# Tuning a minibinder against a bacterial benzoquinol methylase

The target is a protein annotated as a 2-polyprenyl-3-methyl-5-hydroxy-6-methoxy-1,4-benzoquinol methylase from a Dehalococcoidia bacterium, possibly just one domain of it. Our binder has 84 residues.

Target sequence: MQHNNSPTDPGYREFLSRLKNQMTPYLIPGQTGLDYGSGPGPTLSLMLESEGYRMEIFDPIFAKHKENLDKLYDFVVSTETVEHFTKPNEDFQLLHDLVRPGGLIGIMTSILYEGINFEDWYYRLDPTHMSFYRPRTMEFVADQWNLESSSPSENIYIFRKPVG

Starting binder: MVSREELVERLEKALEELEEENGGEVSGRIEITEDGQIVIRIRAGLKKGVKEFLEERLEALAKVDMSLEEKAQKVLNVIRMMRR

Computed backbone of the complex, before any changes:
Amino acid sequence: MQHNNSPTDPGYREFLSRLKNQMTPYLIPGQTGLDYGSGPGPTLSLMLESEGYRMEIFDPIFAKHKENLDKLYDFVVSTETVEHFTKPNEDFQLLHDLVRPGGLIGIMTSILYEGINFEDWYYRLDPTHMSFYRPRTMEFVADQWNLESSSPSENIYIFRKPVG
Amino acid sequence: MVSREELVERLEKALEELEEENGGEVSGRIEITEDGQIVIRIRAGLKKGVKEFLEERLEALAKVDMSLEEKAQKVLNVIRMMRR
Repeated sequence: MQHNNSPTDPGYREFLSRLKNQMTPYLIPGQTGLDYGSGPGPTLSLMLESEGYRMEIFDPIFAKHKENLDKLYDFVVSTETVEHFTKPNEDFQLLHDLVRPGGLIGIMTSILYEGINFEDWYYRLDPTHMSFYRPRTMEFVADQWNLESSSPSENIYIFRKPVG
Repeated sequence: MVSREELVERLEKALEELEEENGGEVSGRIEITEDGQIVIRIRAGLKKGVKEFLEERLEALAKVDMSLEEKAQKVLNVIRMMRR
């Protein structure tokens, strides 16, 4: 489903709030976060900043701030981004390395649940989508990078890096 | 309206459950100061990394303009998130 990525678009803000609202109960204002794959807006980071979080952004097209990939964050949010990963092992390794011990990675992407007809699935039909994720795929990511995972809502996964 | 004593009890119960999962023996105590800050005073059962993580969150909450009930809920959420 296409969204108007404008920071003022109410529909897009509501869509992004689905991830934000699953993350913020576990976050404390003043903490630092990275919006990975922030897009042309960046809408989610602005919403989080309005709630008191210190946000940085990175997007390989719209916000190529590579210096923001050399920091550690209390949390990372990534919406509608992981489906564009062309080197998933390297890309997830980067996400893992960006978060402090005990920190969170929140991912929102359309998940291919059992019962969905892949050939008719609108997410597959977008030519920019290079990777598709099933619940089992997300469990593999959690196992591969030693993360605790949960899916508190449809199309949302939250990973936690162990404290140590 | 939830009393301070009830908030302390909820937080201490959650902390005890976390300590049990981590093999702890003596649980920390939760205190709410006169100015409404949440403090963990004795935490002999928590792993060092867990202790430091919780202390950092409590320090961050001390700087936030938030009601005591909201702060207690945040601490509860964080403690429960660290459980499996």

The site includes the target's helical T24, P25 and Y26, the loop from L27 to Q31, and a patch around G102, L104, R160 and V163. The binder faces it mainly with helices 2 and 3. Every structure and effect here comes from a computational prediction, with nothing measured. Each variant is built on, and compared with, the best design so far, called the reference.

Variant 1. When M81->V is introduced, the predicted complex is weaker. On binder helix 3, M81 reaches the target's Y26, L104 and R160. Valine keeps Y26 and R160, including a backbone hydrogen bond to the latter, but loses L104. The short, branched side chain probably lacks the reach.

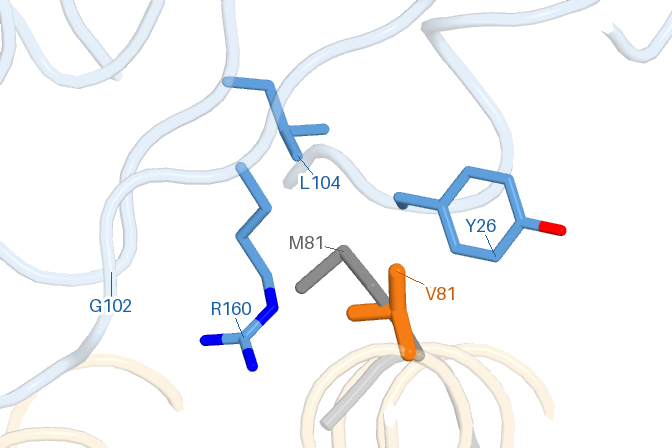
M81->V beside target Y26, G102, L104 and R160, with the old side chain gray, the new one orange and target residues blue. Dashes in these pictures mark polar contacts in a single prediction; the discussion ignores those that don't recur across predictions.

Variant 2. The sequence containing E56->Q and M82->R is predicted to bind more loosely. On helix 2, E56 forms a salt bridge with target R100, though it also sits near the acidic D74. Glutamine makes no lasting contact. On helix 3, R82 rests against target V163, which methionine only brushes, but brings positive charge close to R160. The lost salt bridge or the new repulsion could be responsible.

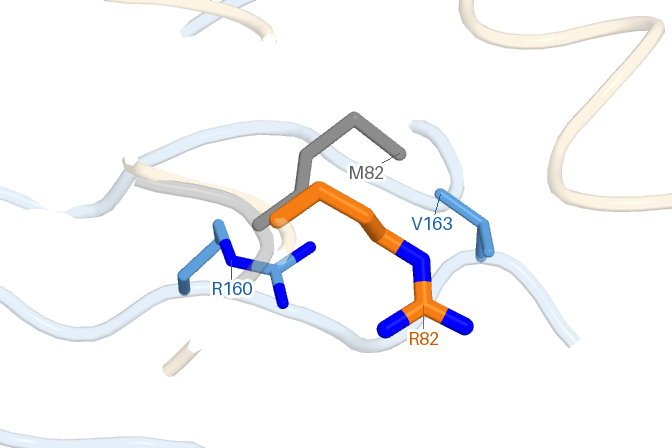
M82->R with target R160 and V163.

Variant 3. The likely effect of L61->A with M81->R is that binding gets much weaker. The model cannot place this binder reliably, so its new contacts are unknown. Alanine shortens the helix 2 side chain that covers target I28, while arginine puts a charge where methionine meets Y26, L104 and the positive R160. Both are plausible costs.

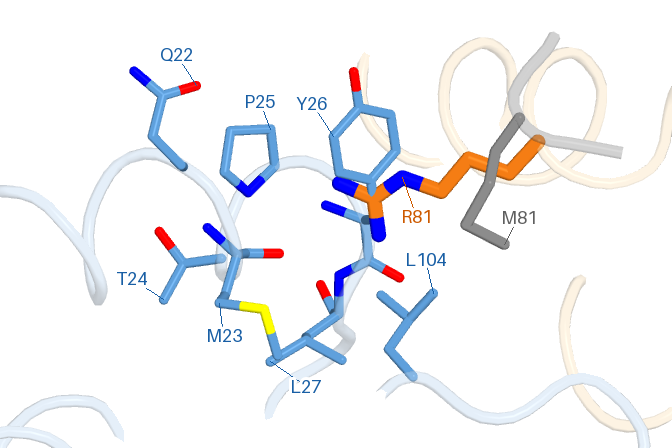
M81->R, overlaid on the reference pose, with target residues Q22 to L27 and L104.

Variant 4. For F53->I, L61->G and K74->Y, the computed call is far worse. No dependable binding arrangement emerges. In the reference, F53 on helix 2 lies against target G102 and V163, L61 covers I28, and K74 on helix 3 hydrogen-bonds to the backbone of T24 and L27. With all of these changed together, the blame cannot be assigned.

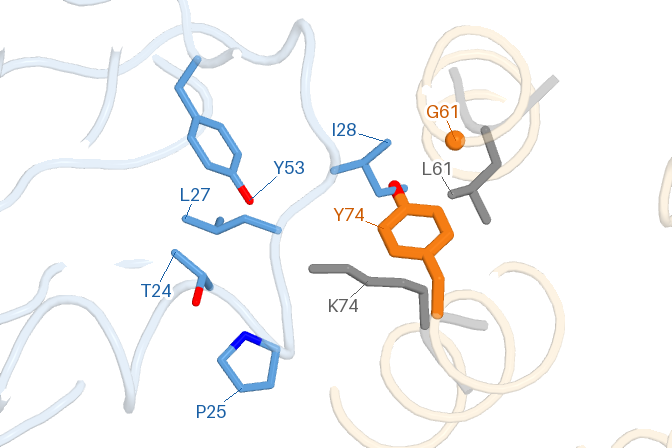
K74->Y and L61->G, overlaid on the reference pose, with target T24, P25, L27, I28 and Y53.

Variant 5. The A60->E mutant is classified as affinity-enhancing in the prediction. Alanine on helix 2 touches only target I28. Glutamate keeps that contact and extends to Q31, lying against it and forming a hydrogen bond. A carboxylate is a good partner for a glutamine amide, which apparently outweighs the nearby negative charge of target D74. This becomes the reference.

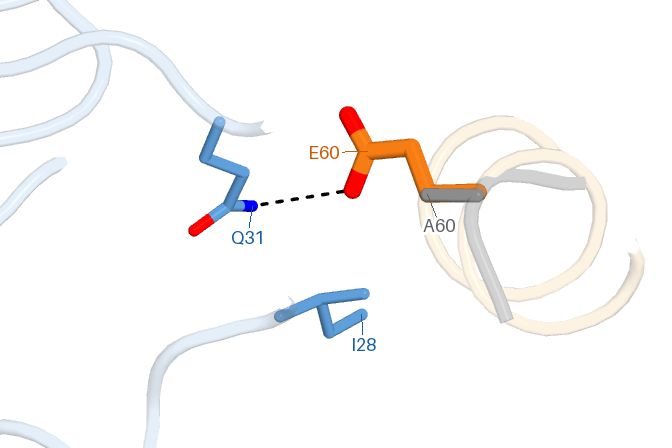
A60->E with target I28 and Q31.

Variant 6. Together, M66->H, M81->Q and R84->L sharply reduce predicted affinity. The binder's position becomes uncertain. M66, in the loop before helix 3, normally rests on target P29, while the terminal R84 only grazes E148 and R160. Swapping M66 and M81 for more polar residues may weaken their hydrophobic contacts, but the mutations cannot be separated.

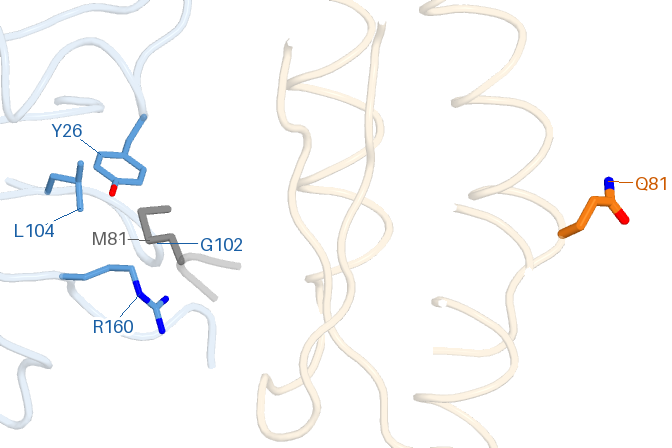
M81->Q, overlaid on the reference pose, with target Y26, G102, L104 and R160.

Variant 7. When M1->S is introduced, the modelled complex is about as tight as before. Neither residue at the binder's N-terminus makes sustained contact with the target, so there is little to gain or lose. The reference keeps M1.

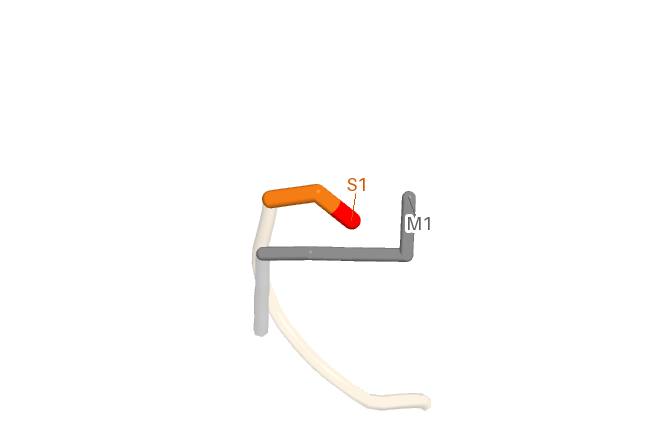
M1->S, with no target residue near enough to draw.

Variant 8. The sequence containing F53->T and M82->Q is expected to bind far more loosely. Threonine retains target V163 but loses G102. Glycine has no side chain, so a broad aromatic ring may be especially good at covering its exposed backbone. Q82 only skims R160 and V163, whereas M82 sits against V163 in this reference. Binder E60 also loses its packing against Q31, suggesting that the disturbance spreads.

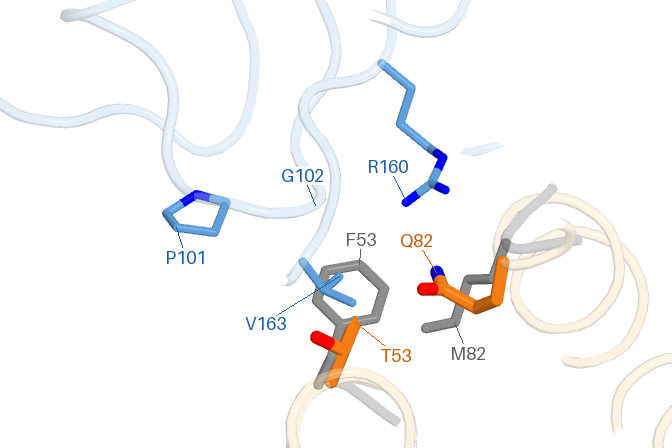
F53->T and M82->Q with target P101, G102, R160 and V163.

Variant 9. The likely effect of A72->L with V78->I is that binding gets stronger. Both sit on helix 3, but position 72 has no stable target contact before or after. V78 hardly reaches target Y26, whereas isoleucine, one carbon larger, nestles against Y26 and I28. Binder M82 also settles against R160. Better hydrophobic filling at 78 is the natural inference, though L72 could help indirectly. Both mutations enter the reference.

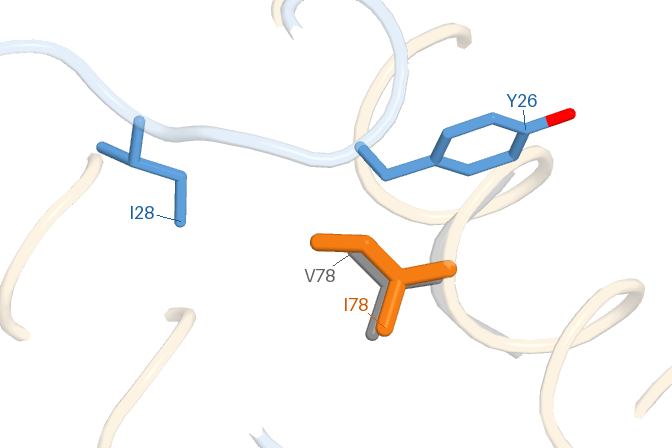
V78->I with target Y26 and I28.

Variant 10. For K74->V, M82->F and R84->Y, the predicted call is worse. Valine has no side-chain donor, so lysine's hydrogen bonds to the target's T24 and L27 backbone disappear. F82 adds V163 to the existing R160 contact, and Y84, like arginine, only brushes E148. Elsewhere, binder M66 loses P29 and I78 loses Y26. These losses seem to outweigh the added contact.

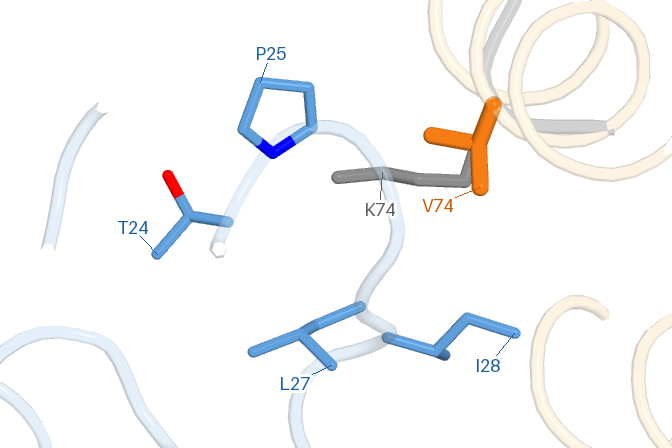
K74->V with target T24, P25, L27 and I28.

Variant 11. The M66->R mutant is predicted to be strongly affinity-reducing. This lone change leaves the model without a reliable placement for the binder. Methionine offers a flexible, nonpolar surface to the ring of target P29, and a charged group probably suits that spot poorly. The histidine in variant 6 is consistent with this reading.

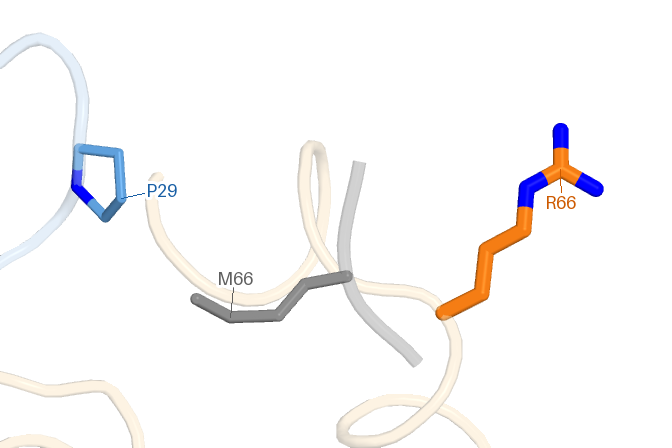
M66->R, overlaid on the reference pose, with target P29.

Variant 12. Together, V26->P, Q37->R and G49->E enhance predicted affinity. Binder positions 26, in a loop, and 37, in strand 2, make no persistent target contact either way. Position 49 on helix 2 only grazes target V163, whether glycine or glutamate. The contacts do not explain the gain. All three mutations are carried forward.

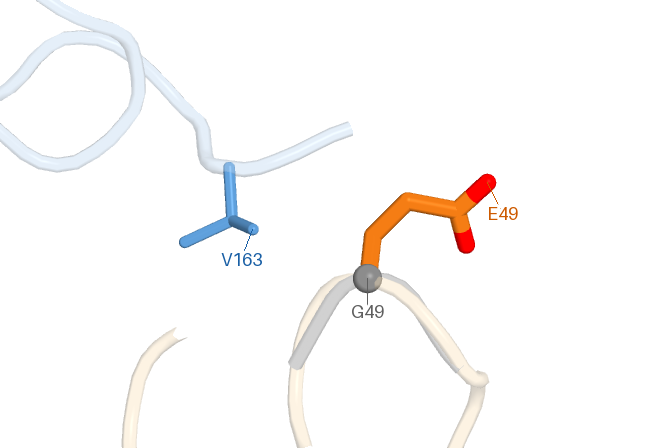
G49->E with target V163.

Variant 13. When K74->H and M81->F are introduced, the predicted complex is much weaker. Histidine preserves the hydrogen bonds to the target's T24 and L27 backbone but loses lysine's packing against L27. F81 keeps methionine's partners and adds I158. Binder V50 gains V163, while I78 loses I28. The rigid ring may shift helix 3, or lysine's charge and length may matter. Either way, new contacts do not guarantee a better design.

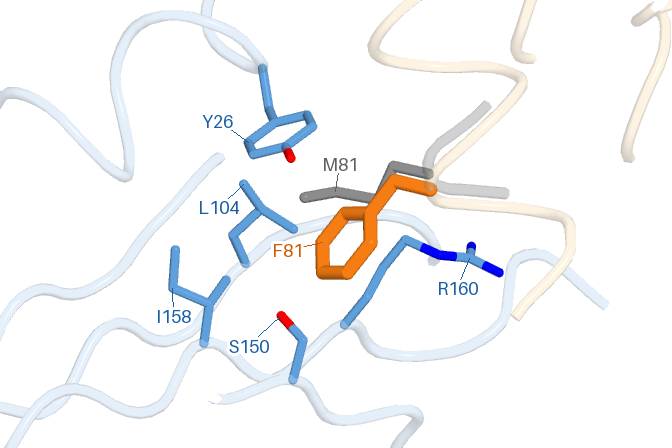
M81->F with target Y26, L104, S150, I158 and R160.

Variant 14. The sequence containing F53->I and R84->P is predicted to bind much more loosely. Like threonine earlier, isoleucine holds target V163 but gives up G102, and binder E60 again loses its packing against Q31. Proline also loosens the contact that R84 now makes with E148. Binder E49 and V50 pick up target G164 and V163, evidently without compensating. The repeated pattern points toward F53, although it is never changed alone.

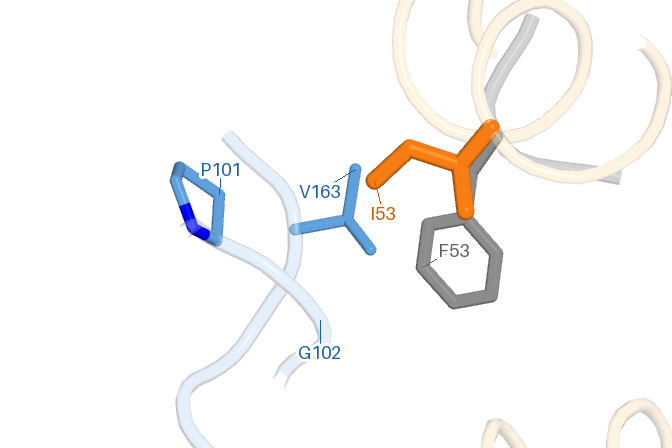
F53->I with target P101, G102 and V163.

Variant 15. The likely effect of L61->R with M81->F is that binding gets far weaker. No trustworthy complex is found. Arginine brings charge to the position that covers the hydrophobic target I28. Variant 13 also carries F81 and still has a defined interface, which casts suspicion on R61, though the variants differ at position 74 too.

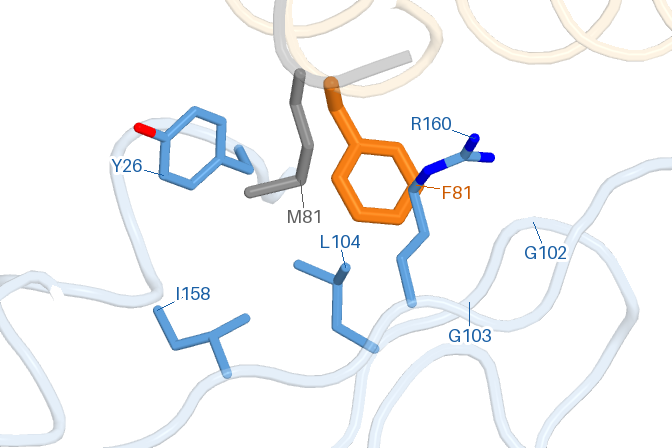
M81->F, overlaid on the reference pose, with target Y26, G102, G103, L104, I158 and R160.

The best design is variant 12, carrying V26->P, Q37->R, G49->E, A60->E, A72->L and V78->I. It is predicted to bind far better than the start, with a confidently modelled interface.

Final binder: MVSREELVERLEKALEELEEENGGEPSGRIEITEDGRIVIRIRAGLKKEVKEFLEERLEELAKVDMSLEEKLQKVLNIIRMMRR

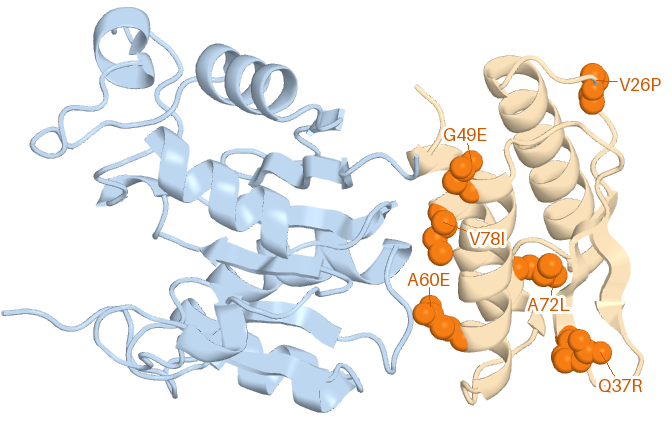
The final complex, with the target pale blue, the binder pale orange and side chains that differ from the start as orange spheres.

So what does this target want? The predictions favor nonpolar cover for its Y26, I28 and P29, supplied by binder L61, V64, M66 and I78, with R57 also lying against I28. They favor a long, flexible methionine at 81 to reach L104, and an aromatic ring at 53 across G102 and V163. Around these sit polar partners: binder E60 for Q31, and K74 and N77 for the target backbone between T24 and L27.

The predictions argue against shortening binder position 81 or putting arginine at 66, and single mutations support both points, as they do the benefit of E60. More tentatively, since the evidence comes from combined mutations, they disfavor shrinking 53 or 61, replacing K74, adding charge at 61, 81 or 82, and putting a bulky ring at 81.